The target was the DNA repair protein Rad52. Its site had two parts, a group of helices and the face of a β-sheet, and the starting design was a three-helix minibinder of 63 residues that reached across both.

Target sequence: MNRALLEKPFEPAQIRQRKGRNGVLDYVEGHNVIHRLNESLDGAWSFEITHHEIREDEVLVLGRLSADGITKMQFGVSQVTREKGSGALVSLGDDLKAAATDALKKCATFLGVGLHLYGDRPLNGRVPAARPDANGQGAGPRPPGPTGPRPAPPAGEDGGASPNGDRATDRQLDAILRLGRAKGLGPADVEAMSLRAFNRKPGALTRSEASNLIKELSNLARRTA

Starting binder sequence: MSEELRELSEEEIDIILDVIEDLVAEGDEEGKEEAKNYFLFLARNVGEDDKERVAHKYNVLFS

The predicted pose of the binder on its target:
């Protein structure tokens, strides 16, 4: 790993500009990042998209960059491009590629590539204007409700131990109550949500069901404000 | 939908990160896969400042 070359600033000719919401934004194209990685690592690197999600207005990617036994991961984001008027998709494949390139660039900053351009969360907190996230479509479908064993005590159930690891963890149950409180819901309100969604109390949920409830609670608007 | 602020607070992010740590610590493949799904969920529901913090935690847990 050639660390000095990884961290070398990009040449002015490699730096492009585009209009952003708060003025001109500097960037480099993805092929310059790929070239820098190849030079600095002798091509001995890999990049993997481990997850992706296509939302109404955004494509979200989780990228993994691996080199010299080091792994760095970062989210990449692109906008879903639509035709003016009709709203029809232009090229979702291009939007996916843009998100993947964004993830690669950000992963590369953890190796020192383009640190002054893409690691723009400086020590003094100077950043472009914050951008709100688009809303999630995270209202989970109602899963079929198996009659799982009841986990009355959190510690050491039934000598049989956790059956197949399906039971909600103590941390998940704690998170359900804490998230409910953060959203202005008491334990009774949270219990009602659990019963409505899964026909079971929070203490009887599987790990998957508890995860869905956690996501539902997180998606609630703050009701007490 | 509504223009209500859907960004998670720092407290809510920390609660979810605690769950992620617990799932990874159990060490089974189902827990690790669910932890990755939580990170994707966080990415959808946090502002740009919090995305870097969430990614850093992911790198620590899955490095």
């Amino acid at each position: 790993m050639n660390r000095a070359l990884l961290e070398k600033p990009f040449e002015p000719a490699q730096i492009r500009q585009r209009k952003g919401r708060n003025g001109v934004l500097d960037y480099v194209e993805g092929h310059n990042v790929i070239h820098r990685l190849n030079e600095s690592l002798d091509g001995a690197w890999s990049f993997e998209i481990t997850h992706h999600e296509i939302r109404e207005d955004e494509v979200l990617v989780l990228g993994r960059l691996s080199a010299d036994g080091i792994t760095k991961m970062q989210f990449g984001v692109s906008q879903v491009t639509r035709e003016k008027g009709s709203g029809a998709l232009v090229s979702l494949g291009d939007d996916l590629k843009a998100a993947a390139t964004d993830a690669l660039k950000k992963c590369a900053t953890f190796l020192g590539v383009g640190l002054h351009l893409y690691g723009d969360r400086p020590l003094n907190g100077r950043v472009p204007a914050a951008r709100p996230d688009a809303n999630g479509q995270g209202a989970g479908p109602r899963p079929p409700g198996p009659t799982g064993p009841r986990p009355a005590p959190p510690a050491g159930e039934d000598g049989g131990a956790s059956p197949n690891g399906d039971r909600a963890t103590d941390r998940q149950l704690d998170a359900i109550l804490r998230l409910g409180r953060a959203k202005g819901l008491g334990p009774a309100d949270v219990e009602a949500m659990s019963l409505r969604a899964f026909n079971r109390k929070p203490g009887a949920l599987t790990r998957s069901e508890a995860s869905n409830l956690i996501k539902e609670l997180s998606n609630l608007a703050r009701r007490t404000a | 939908m509504s223009e209500e602020l859907r960004e998670l607070s720092e407290e809510e992010i920390d609660i979810i990160l605690d769950v992620i740590e617990d799932l990874v610590a159990e060490g089974d493949e189902e827990g690790k896969e669910e932890a990755k799904n939580y990170f994707l969920f966080l990415a959808r529901n946090v502002g740009e400042d919090d995305k870097e913090r969430v990614a850093h935690k992911y790198n620590v847990l899955f490095s």

All structures and binding changes described here came from a computational model judging predicted interfaces, and none was measured.

The first variant combined E4H and R44M, and computed binding stayed about level. Binder position 4, in a loop, made no lasting contact in either form. In helix 2, Met44 gave up the arginine's salt bridge to target Glu53 but still lay against Glu53 and Arg55 and added Leu60, perhaps an even trade.

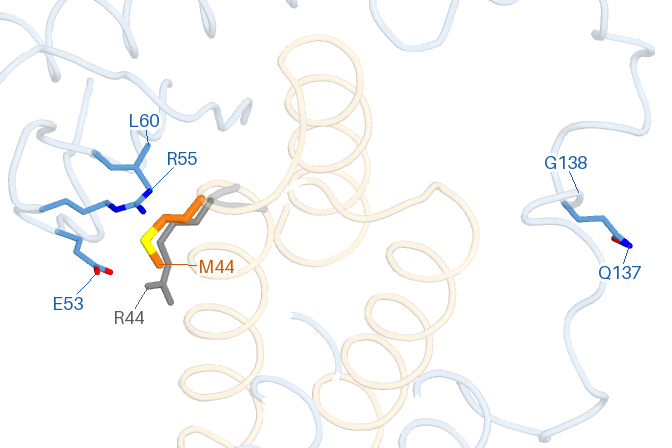
R44M near target Glu53, Arg55 and Leu60, with the old side chain gray, the new one orange and target residues blue. Dashes in these pictures mark polar contacts in a single prediction; the text follows the consensus of the predictions, so the two can differ.

With I15L and E34T, the modelled interaction became far weaker. Binder Ile15 in helix 1 had rested on target Ala175, Arg178 and Leu179, while Glu34 in helix 2 had hydrogen-bonded to target Ser211 and paired with Lys215. The variant could not be placed reliably, so its new contacts were unknown.

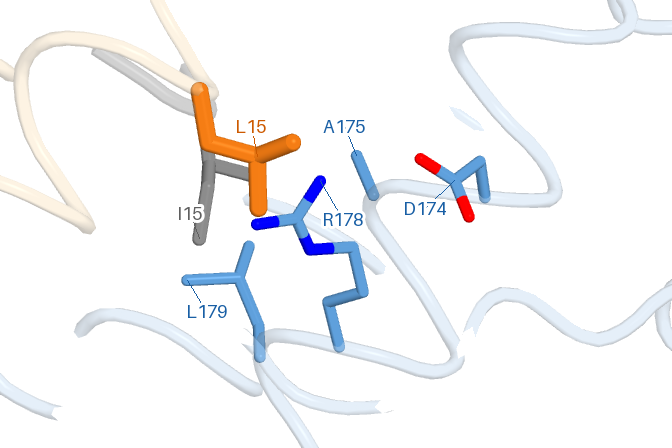
I15L beside target Ala175, Arg178 and Leu179.

D18Q left computed binding essentially unchanged. This helix 1 position stayed against target Arg171 and exchanged a salt bridge with Arg178 for a hydrogen bond, suggesting that a neutral polar partner sufficed.

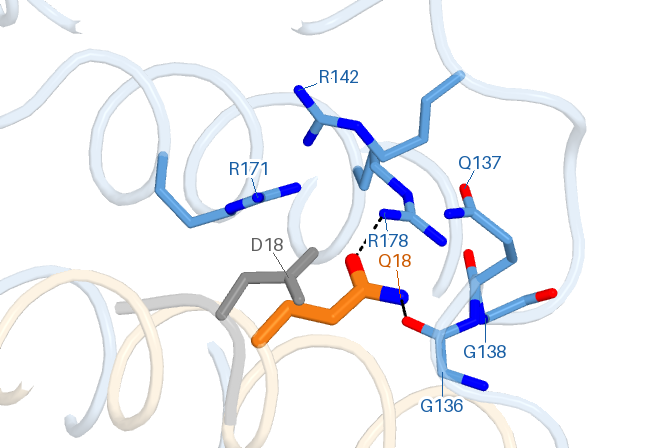
D18Q with target Arg171 and Arg178.

G47R made the design more likely to bind, by the model, and this variant replaced the start as the running best. Neither glycine nor arginine in this binder loop held a steady contact with the target. The binder shifted, but the contacts did not explain the gain.

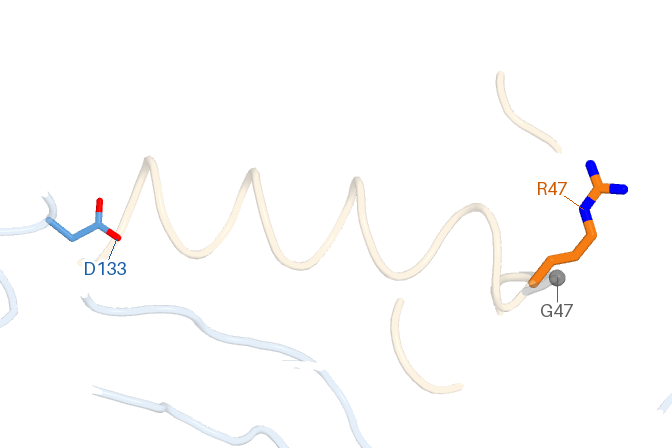
G47R and target Asp133.

When D22S was paired with F41Q, computed binding went down sharply. Binder Asp22 in helix 1 had hydrogen-bonded to target Thr169 and touched Arg171, and Phe41 in helix 2 had covered target Lys215, Ser218 and Asn219. No trustworthy arrangement emerged, and losing either the carboxylate or the ring could have been responsible.

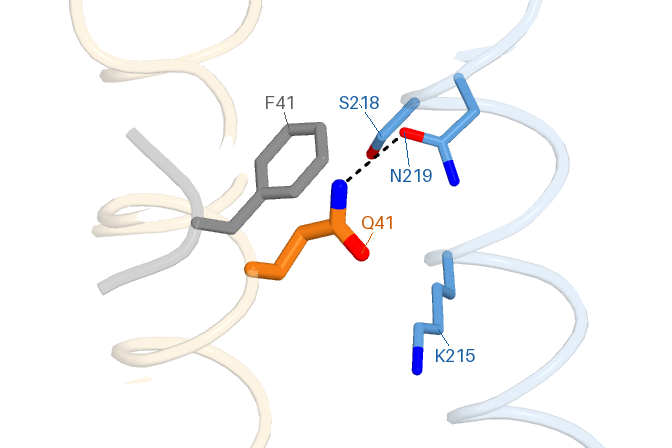
F41Q beside target Lys215, Ser218 and Asn219.

The variant carrying S2I and D22K was expected to be a much weaker binder. Binder Ser2 had only grazed the target. Lys22 lost the hydrogen bond to target Thr169 and put a positive charge beside Arg171, a plausible source of repulsion. The salt bridge from binder Asp28 to target Arg207 also disappeared.

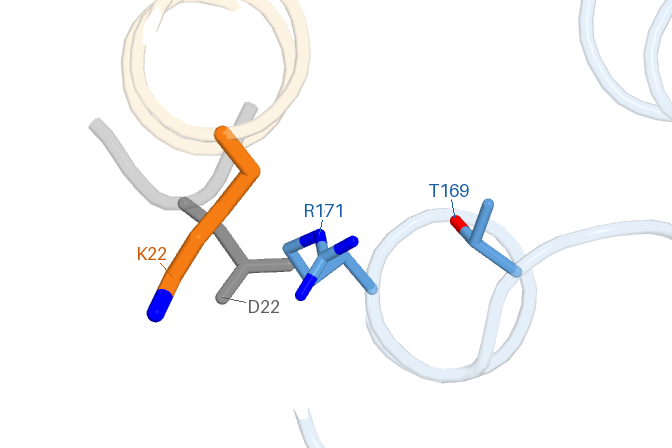
D22K with target Thr169 and Arg171.

With L5W and V19D, the modelled interface deteriorated severely, leaving no dependable placement. Binder Leu5, in a loop, had merely brushed target Ala221 and Arg222, whereas Val19 in helix 1 had sat against target Arg171 and Gln172. Partly burying a charge at position 19 may have been costly, although the tryptophan could also have interfered.

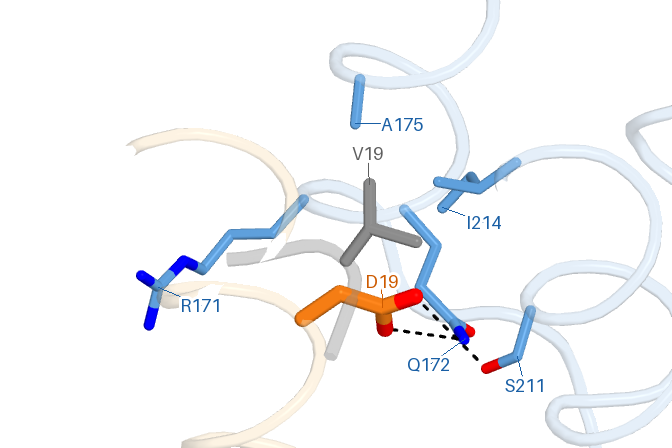
V19D among target Arg171, Gln172, Ala175, Ser211 and Ile214.

R6K and K51A together made little difference to computed binding. Both binder positions were peripheral: the first lost a glancing contact with target Asn219, and the second lost one with Phe75 while still skimming Gln74.

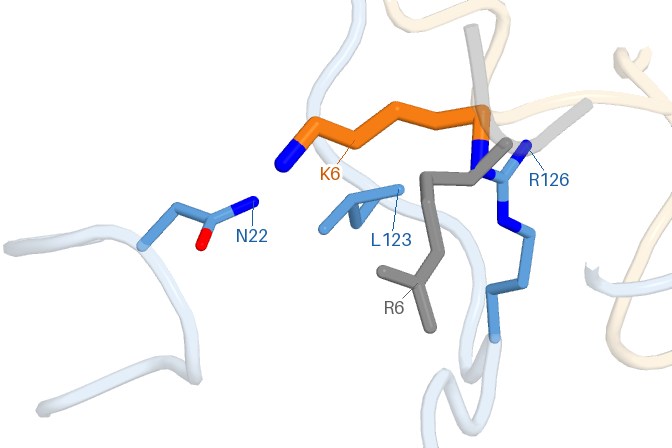
R6K with target Asn22, Leu123 and Arg126, the old binder laid onto the new pose.

Next came V19F with Y38L, and the modelled interaction got stronger. Where valine had reached only target Arg171 and Gln172, Phe19 settled among Gln172, Ala175, Ile176, Ala210, Ser211 and Ile214. In binder helix 2, Leu38 gave up the tyrosine's hydrogen bonds to target Gln172 and Ser211 and lay against Ile214 and Lys215. Filling this largely nonpolar hollow between target helices probably helped, though neither substitution was tested alone. Both joined G47R in the running best.

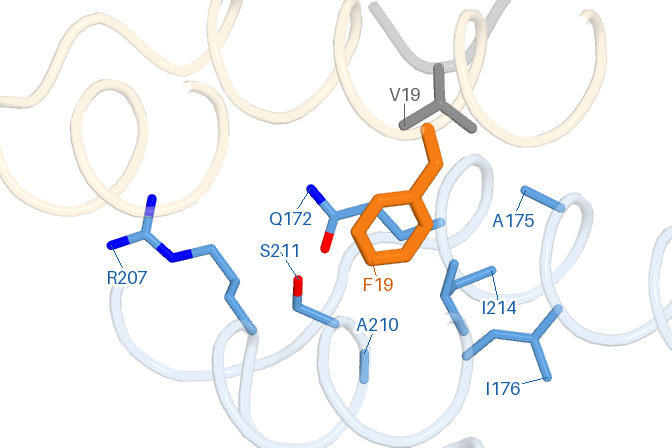
V19F among target Gln172, Ala175, Ile176, Ala210, Ser211 and Ile214.

N59F left the design about as likely to bind, by the model, and was not kept. In binder helix 3, Asn59 had touched target Lys72 and hydrogen-bonded to the backbone of Met73. The ring instead spread over Thr50, His51, Arg64 and Met73. Losing the hydrogen bond and some neighbouring packing may have offset that wider coverage.

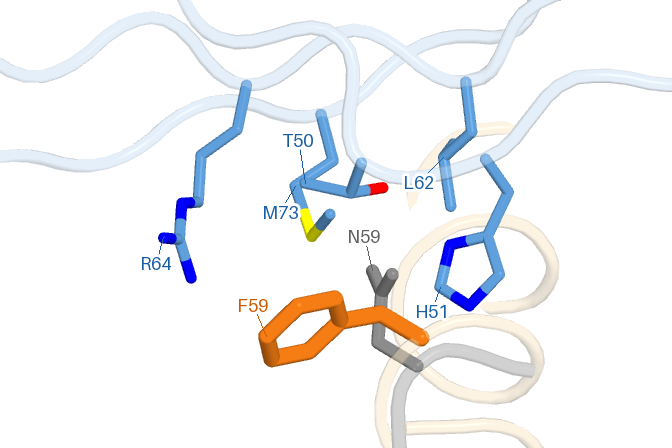
N59F with target Thr50, His51, Arg64 and Met73, the old binder laid onto the new pose.

F19W with L40A sent computed binding steeply down. Binder Trp19 no longer reached target Ile176, Ala210 or Ser211, and binder Asp22 lost its hydrogen bonds to Thr169 and Gln172, as though the larger ring fitted poorly. Ala40 in helix 2 still touched target His51, but its smaller surface may also have mattered.

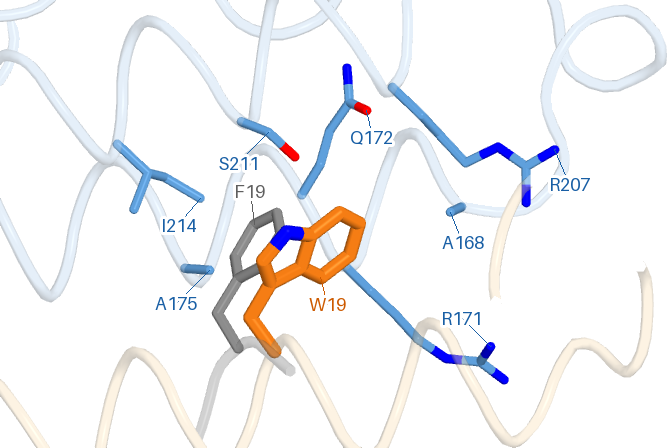
F19W near target Arg171, Gln172, Ala175 and Ile214.

When H56R accompanied N59F, the modelled interface improved, and both entered the running best. Binder His56 in helix 3 had lacked a stable partner, whereas Arg56 hydrogen-bonded to the backbone of target Thr71 and lay against Met73. Phe59 covered the same patch as when introduced alone. Since that earlier variant had been neutral, H56R evidently made the difference, by itself or in concert with the ring, perhaps by restoring a hydrogen bond to that target strand.

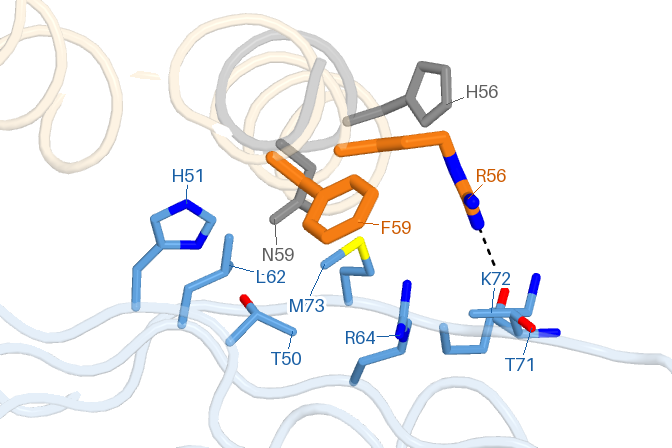
N59F and H56R with target Thr50, His51, Arg64, Thr71 and Met73, the old binder laid onto the new pose.

The combination of L23F and F59V was far less likely to bind, by the model. In binder helix 1, Phe23 kept the leucine's target neighbours, Gln172 and Arg207, but nearby binder Glu26 lost its hydrogen bond to Gln172. Val59 retained only target Met73, and was presumably too short to span the sheet patch. Either change could have contributed.

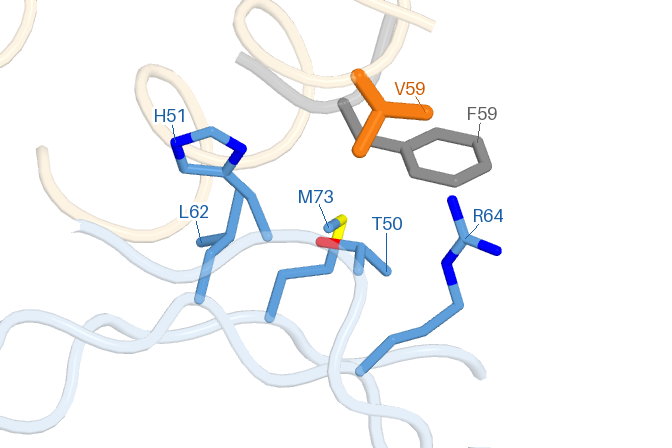
F59V with target Thr50, His51, Leu62, Arg64 and Met73.

F19Y and K36Y gave a much weaker modelled interaction. Binder Tyr19 hydrogen-bonded to target Gln172 but lost Ile176, Ala210 and Ser211, suggesting that its hydroxyl suited the hollow poorly. In helix 2, Tyr36 lay over target Glu53, Arg55 and Leu60 at the price of the lysine's salt bridge to Glu53.

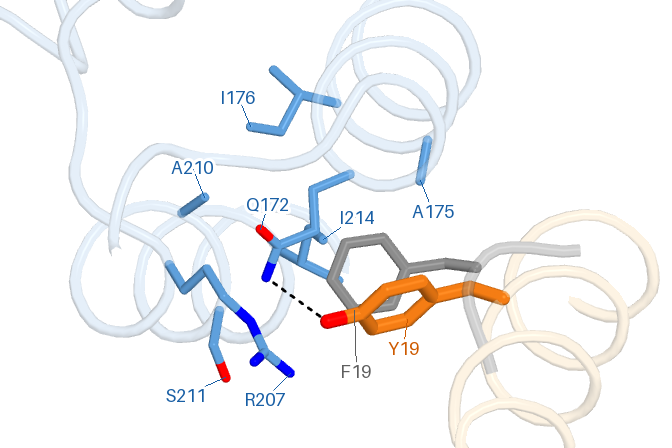
F19Y among target Gln172, Ala175, Ile176, Ala210, Ser211 and Ile214.

With F19V and F62M, the design was expected to be a weaker binder. Position 62 in binder helix 3 kept its backbone hydrogen bond to target His51. Val19 touched only target Arg171, Gln172 and Ile214, making an underfilled hollow the likelier explanation.

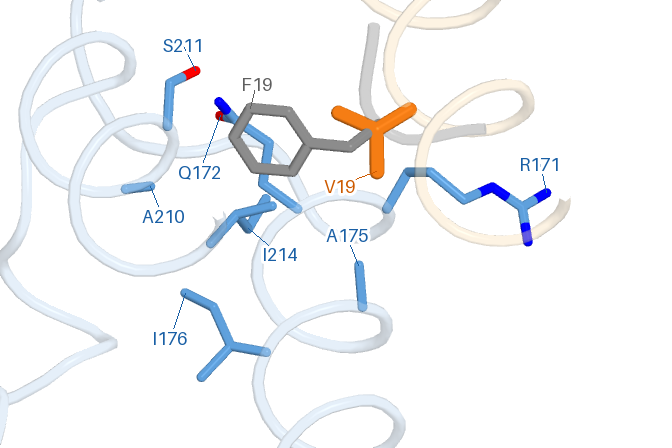
F19V with target Arg171, Gln172, Ile176 and Ile214.

The best design overall carried V19F, Y38L, G47R, H56R and N59F, and was expected to be a far stronger binder than the start.

Final binder sequence: MSEELRELSEEEIDIILDFIEDLVAEGDEEGKEEAKNLFLFLARNVREDDKERVARKYFVLFS

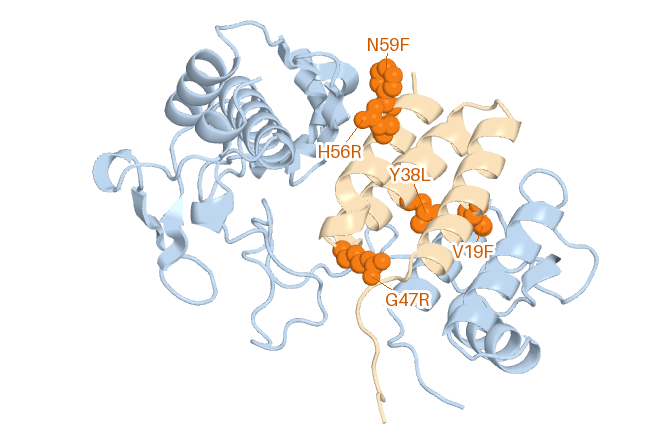
The final complex, with the target pale blue, the binder pale orange and side chains that differ from the start as orange spheres.

On the target's helices, the predictions favored a nonpolar core of binder Phe19, Ile15, Leu38 and Phe41, ringed by polar side chains. These included Asp22, bonding to target Thr169 and Gln172, and Glu34, bonding to target Ser211, while binder position 18 accepted aspartate or glutamine. On the sheet, they favored a long hydrogen-bond donor at binder position 56 beside an aromatic ring at 59, with Leu40 packing nearby and Lys36 pairing with target Glu53. Arginine at binder position 47 was preferred for no evident reason.

The predictions disfavored designs with a smaller, bulkier or more polar residue in place of binder Phe19, serine or lysine at 22, or valine at 59. Each of those came with a second substitution, so the recurring patterns at positions 19 and 22 were the firmest warnings.